# Minibinder mutations against an ADP-ribosyl cyclase from Rosaceae

The target was ADP-ribosyl cyclase/cyclic ADP-ribose hydrolase from Rosaceae, possibly a single domain of it.

Target sequence: MARASAPAVFPWKYHVFLSFRGEDTRRGFTDHLYKQLEARGIKTFRDEPELERGTDINPELLKAIDQSRSAIIVLSTNFASSSWCLRELTHIVRCMEEKKRIFPIFYGVEPSDVRHQRGSFGEAFAEHEVNYQEHMEEVNEWRKSLERVANLAGWNSKDCR

Starting minibinder: EEEEVVVVEEEDDDDNYVVVKVKKDKNGKVKKALFILKFKGHLIYFQGKYKDLKLLVKIILSV

This is the structural model for those sequences.
Amino acid sequence: MARASAPAVFPWKYHVFLSFRGEDTRRGFTDHLYKQLEARGIKTFRDEPELERGTDINPELLKAIDQSRSAIIVLSTNFASSSWCLRELTHIVRCMEEKKRIFPIFYGVEPSDVRHQRGSFGEAFAEHEVNYQEHMEEVNEWRKSLERVANLAGWNSKDCR
Amino acid sequence: EEEEVVVVEEEDDDDNYVVVKVKKDKNGKVKKALFILKFKGHLIYFQGKYKDLKLLVKIILSV
Repeated sequence: MARASAPAVFPWKYHVFLSFRGEDTRRGFTDHLYKQLEARGIKTFRDEPELERGTDINPELLKAIDQSRSAIIVLSTNFASSSWCLRELTHIVRCMEEKKRIFPIFYGVEPSDVRHQRGSFGEAFAEHEVNYQEHMEEVNEWRKSLERVANLAGWNSKDCR
Repeated sequence: EEEEVVVVEEEDDDDNYVVVKVKKDKNGKVKKALFILKFKGHLIYFQGKYKDLKLLVKIILSV
């Protein structure tokens, strides 16, 4: 009797949490996506990065993630250069991965580069490993979060390696 | 379990297009899809269950 007789749109504050690197997509793709989601009545949280500079994650963003049914993650060239985005991503994975409500969008980046932290993702992690040398457990958690998101999309989950 | 990659191309606009690659089970039922879109000069990839991705692609390509 654990299942409701009808699937309910719970009174989530948001249907979708948009996770993105503002530098890459705020004024283009993410703004377009946000507007289209809202036009369809899909209540969407969009971070306001002009208020934050990527130091520590805003507690209001963590709360917004917890109050969101699903997340769309716009993975773009400079996404992983922000420890702020990576911390946000890690929280999203913790909250939503098991329920499979994470929808990655690979914007101008290859899914394999996200999965294996190559290209711009590799460059970003080279810098993080220097800058956060005393916090390598967290840096490794960021790598695992990216792998899980890239694998969660399903296409690359072929082998049990 | 037989993995079969089927490329389905759908072209909509001059500068925007959709390429869909699917994996089907042995009964021919589509399980997973990879959508590749061109949006304002950028390639965008979506991976996952086909039904979930159809809606997202439609939203992105809306005018």

All structures and outcomes described here were computed, not measured.

## The binder's tail and fifth strand

Step 1 was Val63Ile, at the binder's C-terminus, where valine had only grazed the target's Gln36. The variant ranked about level with the starting design, which remained the incumbent. Isoleucine reached the target's Phe29, His32 and Leu33, but binder Gln47 left target Pro111 and binder Ile60 lost its backbone hydrogen bond to target His32. Gains and losses may have cancelled.

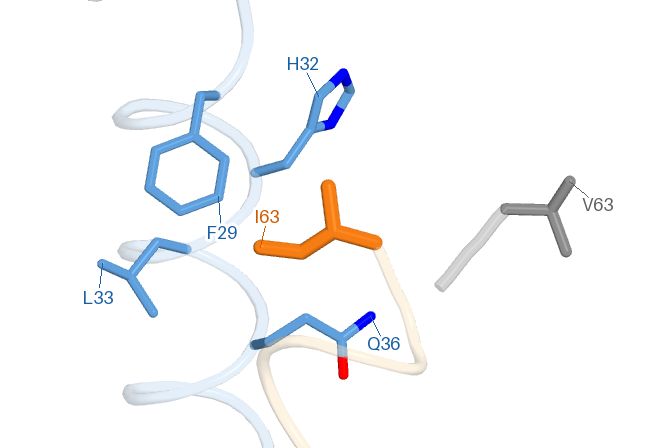
Val63Ile near target Phe29, His32, Leu33 and Gln36, with the old binder laid onto the new pose, the old side chain gray, the new one orange and target residues blue. Only one of the repeated predictions is pictured each time, with dashes for its possible hydrogen bonds; only those that persist from model to model count as bonds in the text.

Step 2 combined Val30Ile/Ile36Val/His42Phe/Gln47Met. Binder Val30 and Ile36 had no lasting target contact. On the fifth strand, His42 had packed against and hydrogen-bonded to target Tyr107, while Gln47 had touched target Phe106, Pro111 and Ala153 and bonded to the Ala150 backbone. The ranking hardly moved, and the incumbent stayed. Phe42 lay against target Tyr107 and Gly108, and Met47 against Phe106, Pro111 and Trp155, suggesting that nonpolar packing could stand in for those hydrogen bonds.

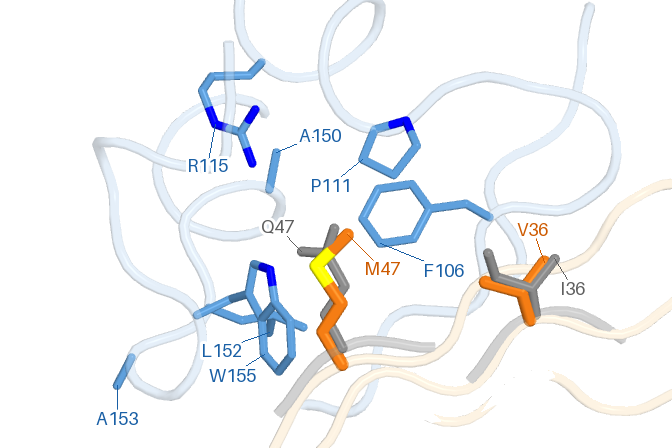
Gln47Met and Ile36Val, with target Phe106, Pro111, Ala150, Ala153 and Trp155.

Step 3 introduced Phe39Tyr/Tyr45Phe/Phe46Tyr/Ser62Asp. Binder Phe39 had rested on target Phe29 and His32, Phe46 on Ile105, and Ser62 had hydrogen-bonded to Arg40. Binder Tyr45 had paired its backbone with target Phe106, packed against Phe106, Glu110 and Pro111, and bonded to Glu110. This set ranked lower and was dropped. No reliable pose emerged. Removing the Tyr45 hydroxyl or adding hydroxyls at nonpolar contacts could each have been costly.

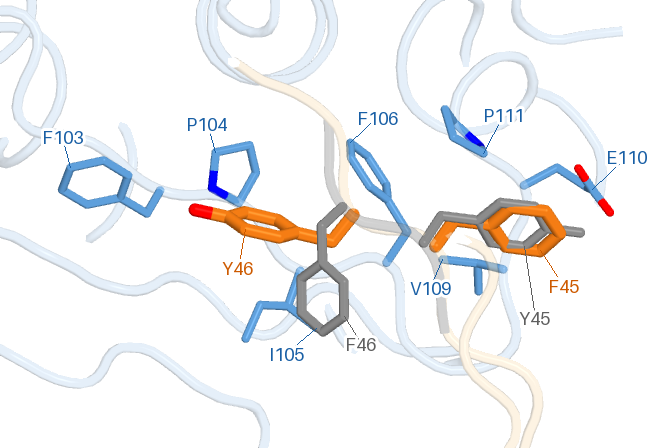
Tyr45Phe and Phe46Tyr, with target Ile105, Phe106, Glu110 and Pro111.

## The target's Trp155 and Tyr107 loops

Step 4 was Ala33Gly, in the binder's fourth strand, where alanine had brushed target Trp155. Its rank was essentially unchanged, so the incumbent was retained. Glycine brushed the same ring, and the missing methyl group had probably contributed little.

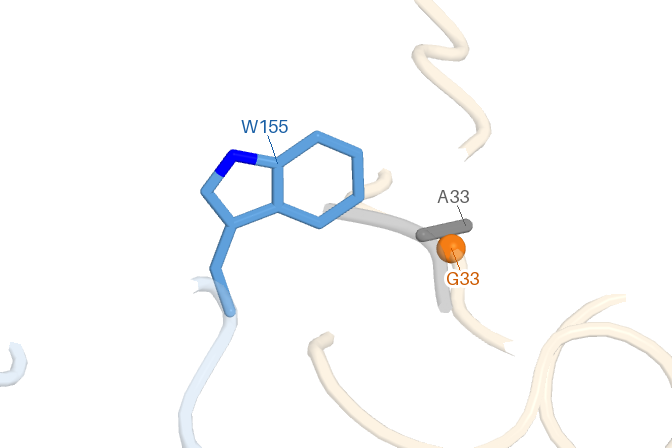
Ala33Gly beside target Trp155.

Step 5 paired Lys32Tyr/Gly48Phe. Binder Lys32 had lain against target Gly154, and Gly48 had made glancing contact with Ala153. The pair ranked below the incumbent and was discarded. The model could not place it with confidence. Two added rings may have crowded this target loop, although neither was tested alone.

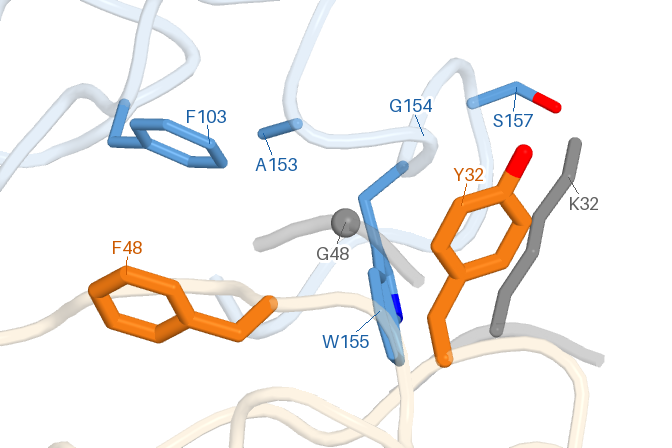
Lys32Tyr and Gly48Phe, with target Phe103, Ala153, Gly154 and Trp155.

Step 6 made His42Ile/Leu43Pro. Binder His42 had packed against and bonded to target Tyr107, and Leu43 had formed a backbone hydrogen bond with target Gly108. The variant ranked higher and became the incumbent. Ile42 still packed on Tyr107, Pro43 kept the backbone bond, and binder Lys32 gained contact with target Trp155. Proline lacks an amide hydrogen but can accept a bond through its carbonyl, and its ring may have steadied the strand. The two mutations shared the credit.

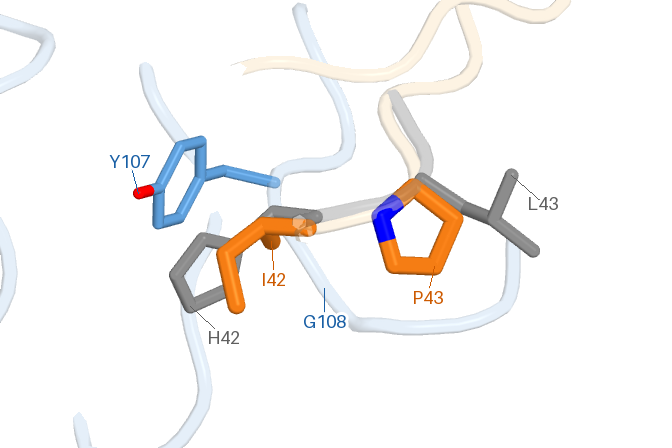
Leu43Pro and His42Ile beside target Tyr107 and Gly108.

Step 7 tested Leu34Phe/Ile42Val/Tyr45Ile/Ile59His. Binder Leu34 had grazed target Trp155, Ile42 had touched Tyr107, and Tyr45 had covered Phe106, Val109, Glu110 and Pro111. In the binder's helix, Ile59 had packed against target Gln36, Leu37 and Arg40. The result ranked far lower, leaving the incumbent in place. The pose shifted, and binder Lys21, Lys23 and Lys32 all left target Trp155. Ile45 kept the backbone pairing but lost target Val109 and Glu110, while His59 only skimmed Gln36 and Arg40. New bonds to the target's Trp155 and Ser157 backbone apparently could not offset the thinner packing.

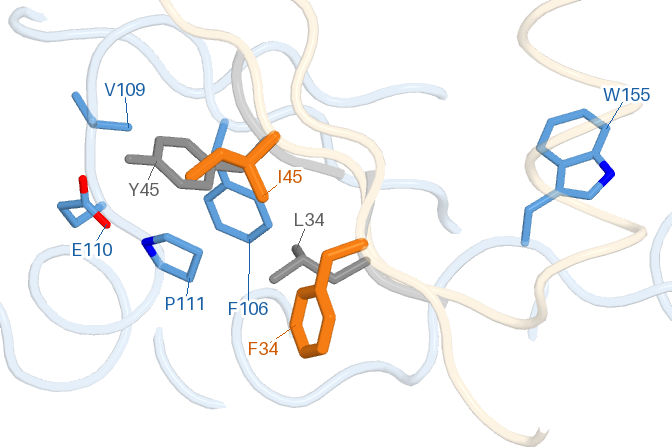
Tyr45Ile and Leu34Phe, with target Phe106, Glu110, Pro111 and Trp155.

## The patch around target Phe106

Step 8 was Gln47Glu alone. Binder Gln47 had touched target Phe106, Ala153 and Trp155 and hydrogen-bonded to the Ala150 backbone. Glutamate ranked lower and was not kept. It stayed against Ala153 and Trp155 but lost Phe106 and the bond. Glutamine's amide can donate a hydrogen to a backbone carbonyl, whereas a carboxylate cannot, and a charge probably suited this largely nonpolar patch poorly.

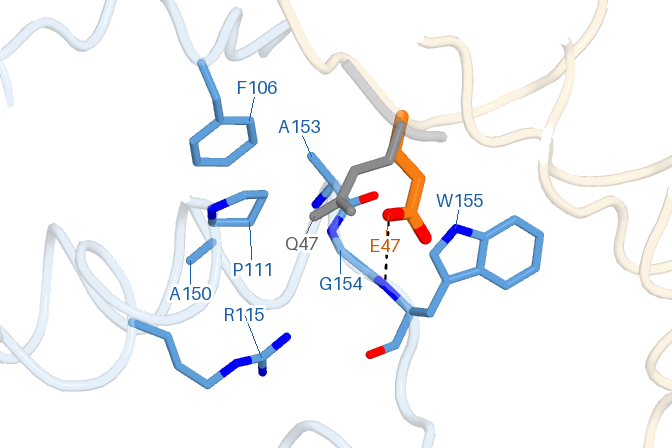
Gln47Glu, with target Phe106, Ala150, Ala153 and Trp155.

Step 9 brought in Ile44Thr/Tyr45Trp/Gln47Asn/Lys58His. Binder Ile44 had packed against target Phe29 and Tyr107, Tyr45 and Gln47 had both met Phe106, and Lys58 had grazed Arg40. The combination ranked far below the incumbent and was set aside. Its placement was uncertain, so the cause was too. Three mutations fell on the strand that paired with the target, making position 44 more polar, 45 bulkier and 47 shorter.

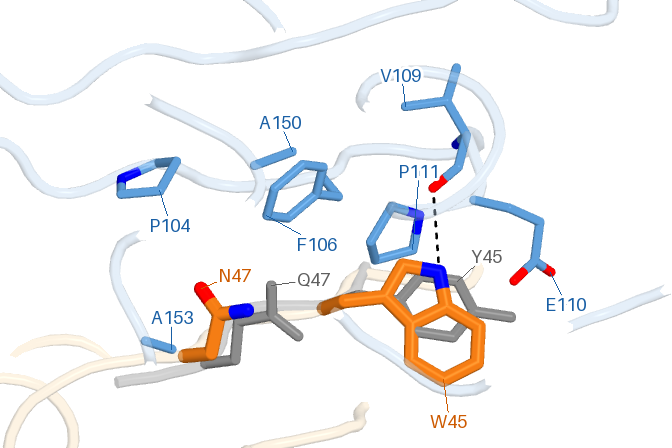
Tyr45Trp and Gln47Asn, with target Phe106, Glu110, Pro111 and Ala150.

Step 10 joined Lys32Met/Gln47Met/Lys49Pro/Val63Gln. Binder Lys32 and Gln47 had both touched target Ala153 and Trp155, with Gln47 also meeting Phe106 and the Ala150 backbone. Lys49 had no persistent partner, and Val63 had brushed target Gln36. Ranking higher, this variant took over as incumbent. Met32 packed on target Ala153 and Met47 on Phe106 and Pro111, while Pro49 lightly touched Phe103 and Gln63 still grazed Gln36. Flexible, nonpolar methionines plausibly suited this surface, but Gln47Met had also appeared in the neutral step 2 and could not be credited alone.

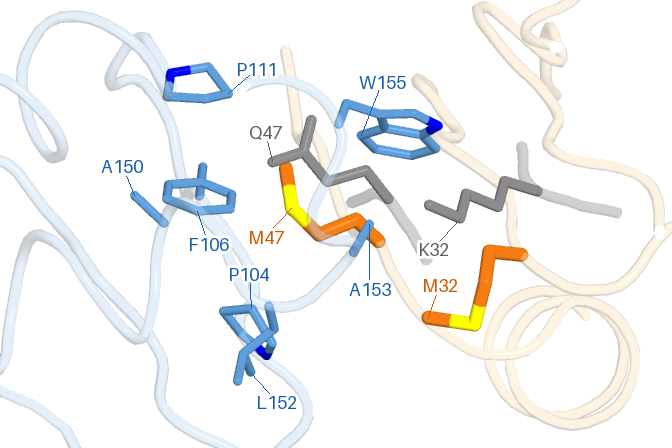
Gln47Met and Lys32Met, with target Phe106, Pro111, Ala153 and Trp155.

## Across the binder's sheet

Step 11 comprised Glu2Gln/Glu4Met/Ala33Phe/Ile42Phe. Binder Glu2 and Glu4 had no regular target contact, Ala33 had grazed target Trp155, and Ile42 had packed against Tyr107. The variant fell far lower in the ranking and was abandoned. Gln2, Met4 and Phe33 found no stable partner. Phe42 touched target Tyr107 and Gly108, but binder Phe39 and Ile44 both left target Phe29, and Phe39 also left His32. That lost packing may explain the drop. Since Phe42 had been tolerated in step 2, its companions or its new surroundings probably mattered.

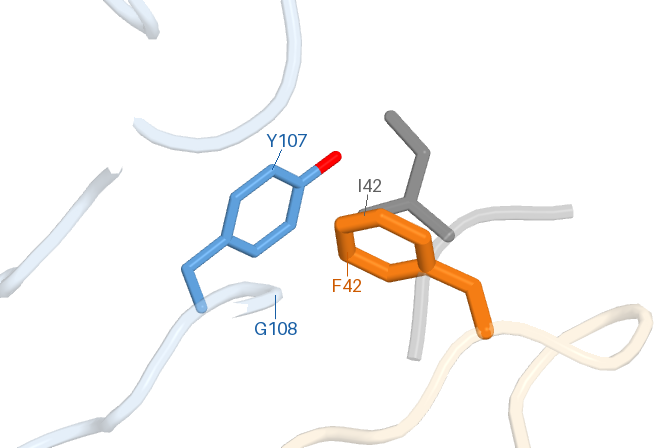
Ile42Phe beside target Tyr107 and Gly108.

Step 12 was Val20Leu, in the binder's third strand, where valine had made no sustained contact with the target. It ranked higher and was carried forward. Leucine made none either, though binder Val5 gained contact with target Trp155 and binder Lys23 lost a hydrogen bond to the Gly154 backbone. The contacts did not clearly explain the gain, which may have come from packing within the binder.

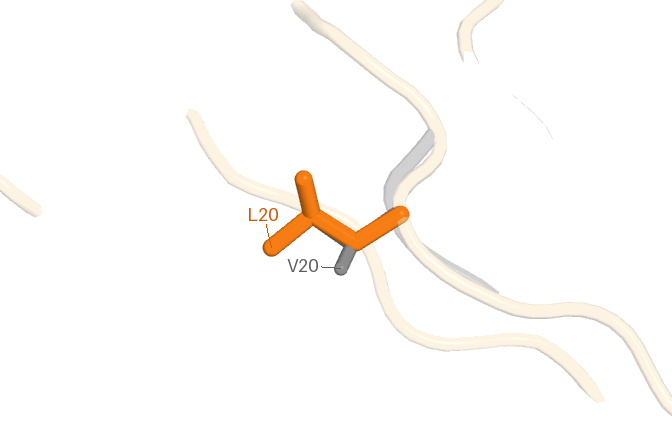
Val20Leu, with no target residue close enough to be drawn.

Step 13 tried Met47Tyr. In the incumbent, this binder methionine had lain against target Phe106, Ala153 and Trp155. Tyrosine ranked lower, so methionine stayed. The ring touched target Leu152, Ala153 and Trp155 but not Phe106. Binder Val5 and Leu34 also left Trp155, and Met32 left Ala153. A broad, rigid side chain seemingly fitted less well and displaced its neighbors.

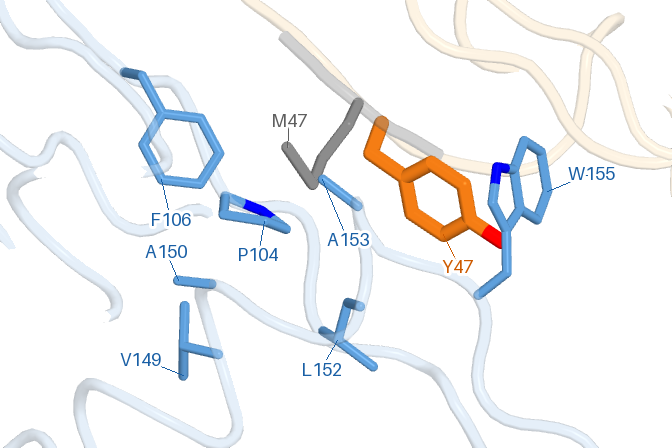
Met47Tyr, with target Phe106, Leu152, Ala153 and Trp155.

Step 14 applied Leu34Ile/Pro43Ile/Tyr45Val/Ile59Glu. Binder Leu34 had packed on target Trp155, Pro43 and Tyr45 had made backbone bonds to Gly108 and Phe106, and Ile59 had rested on Gln36, Leu37 and Arg40. The incumbent stood, as this set ranked far lower. No dependable pose was found. Valine could hardly replace tyrosine's reach to target Glu110, and Glu59 brought a charge to a site bordered by target Leu37, so either might have contributed.

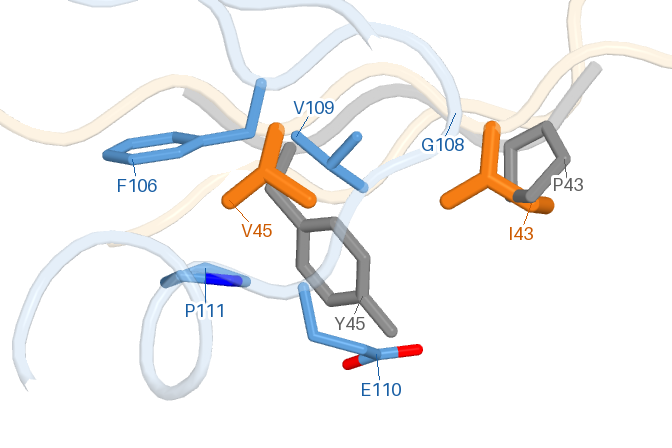
Tyr45Val and Pro43Ile laid onto the earlier design's pose, with target Phe106, Gly108, Glu110 and Pro111.

## Around target Ile105 and Phe29

Step 15 was Leu56Asp, in the binder's helix, where leucine had packed against target Ile105. This single mutation ranked far lower and was rejected. The model gave no trustworthy arrangement of the complex. Aspartate probably removed a hydrophobic contact while placing a charge where water could not easily reach it, and it is also a poorer helix former than leucine.

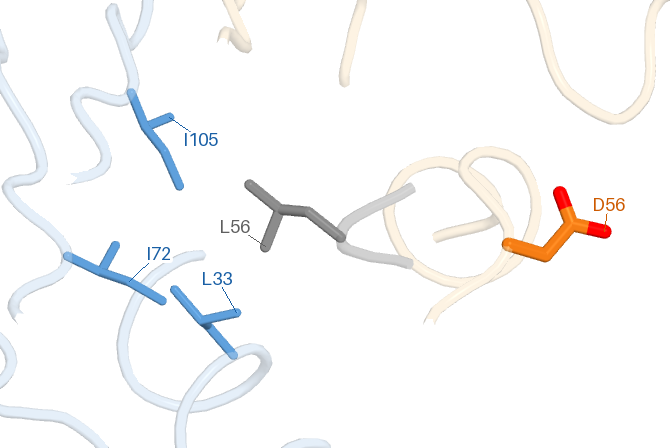
Leu56Asp laid onto the earlier design's pose, with target Leu33, Ile72 and Ile105.

Step 16 grouped Asp15Gly/Lys31Thr/Ile44Val/Lys51Glu. Of these binder residues, only Ile44 had consistently touched the target, at Phe29 and Tyr107. The group ranked higher and became the new incumbent. Val44 kept Tyr107 but gave up Phe29, binder Ile60 gained target Leu33, and the other three positions still had no steady partner. The smaller valine may have let the helix settle, though changes in the binder's charge or loop flexibility could equally have helped.

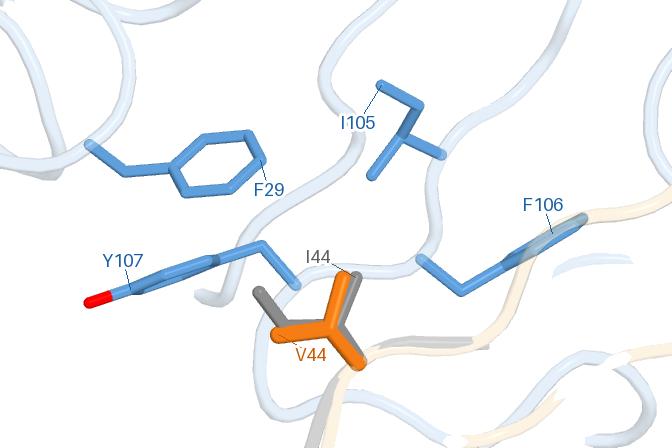
Ile44Val, with target Phe29, Ile105, Phe106 and Tyr107.

Step 17 coupled Glu10Ser/Phe46Ile. Binder Glu10 had no lasting target contact, and Phe46 had packed against target Ile105. The pair ranked lower and was not adopted. Ser10 remained without a partner and Ile46 still touched Ile105, but contacts shifted elsewhere. Binder Val5 left target Trp155, Lys23 lost its bond to Ala153, and Met47 traded Ala150 for Pro111, while binder Lys21 and Ala33 gained hydrogen bonds. Phenylalanine's flat, nonpolar ring may have seated the strand better, although Glu10Ser could not be excluded.

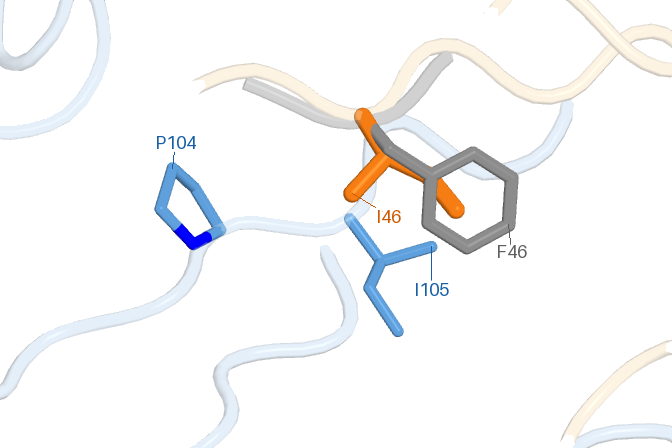
Phe46Ile beside target Pro104 and Ile105.

Step 18 combined Val5Met/Pro43Tyr/Tyr45Asp/Ile59Leu. Binder Val5 had touched target Trp155, Pro43 had bonded to Gly108, Tyr45 had engaged Phe106, Glu110 and Pro111, and Ile59 had met Gln36, Leu37 and Arg40. The variant ranked far lower, and the incumbent was kept. Its pose could not be predicted with confidence. Asp45 was a plausible cause, since it removed the ring and could repel target Glu110, but it was not isolated.

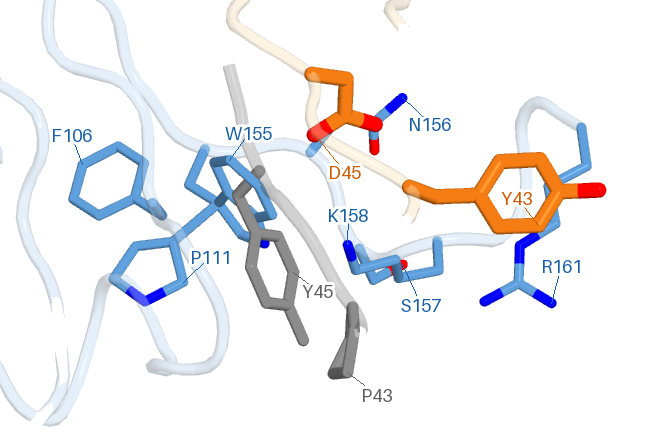
Tyr45Asp and Pro43Tyr, with target Phe106, Pro111, Trp155 and Arg161.

## What this target wants from a binder

The best design was the step 16 incumbent, carrying the mutations of steps 6, 10, 12 and 16. It ranked far higher than the start, with a confidently predicted interface.

Final minibinder: EEEEVVVVEEEDDDGNYVVLKVKKDKNGKVTMALFILKFKGIPVYFMGPYEDLKLLVKIILSQ

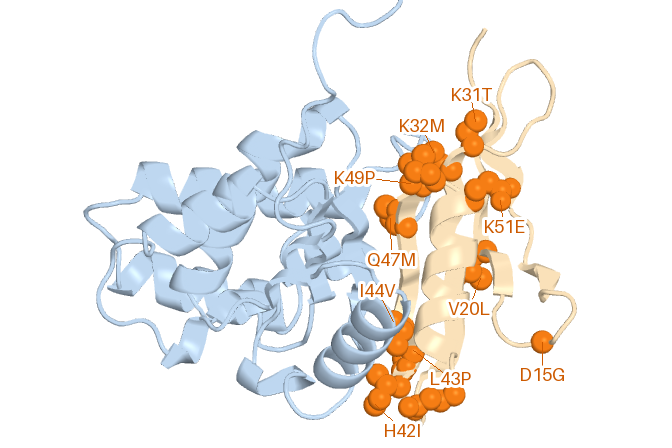
The whole final complex, with the target pale blue, the binder pale orange and side chains that differ from the start as orange spheres.

The predictions favored a binder strand whose backbone paired with target Gly108 and Phe106 through positions 43 and 45. Along it, they favored aliphatic Ile42 and Val44 against target Tyr107, proline at 43, Phe46 against Ile105, and slender, uncharged Met47 near Phe106 and Ala153. Binder Tyr45 offered both a ring for packing and a hydroxyl for target Glu110. Every variant replacing it ranked lower, though always with other mutations present.

Beside that strand, the models favored nonpolar binder residues: Leu56 on target Ile105, Ile59 near Leu37, and Phe39 and Ile60 on Phe29. Binder Val5, Lys21 and Lys23 covered target Trp155, and Leu20 helped without direct contact.

The clearest things to avoid, in these predictions, were aspartate at binder position 56 and glutamate or tyrosine at 47, each tested alone. Added rings at binder positions 32, 33 and 48, and changes to Ile59, were disfavored less certainly, having appeared only in combinations.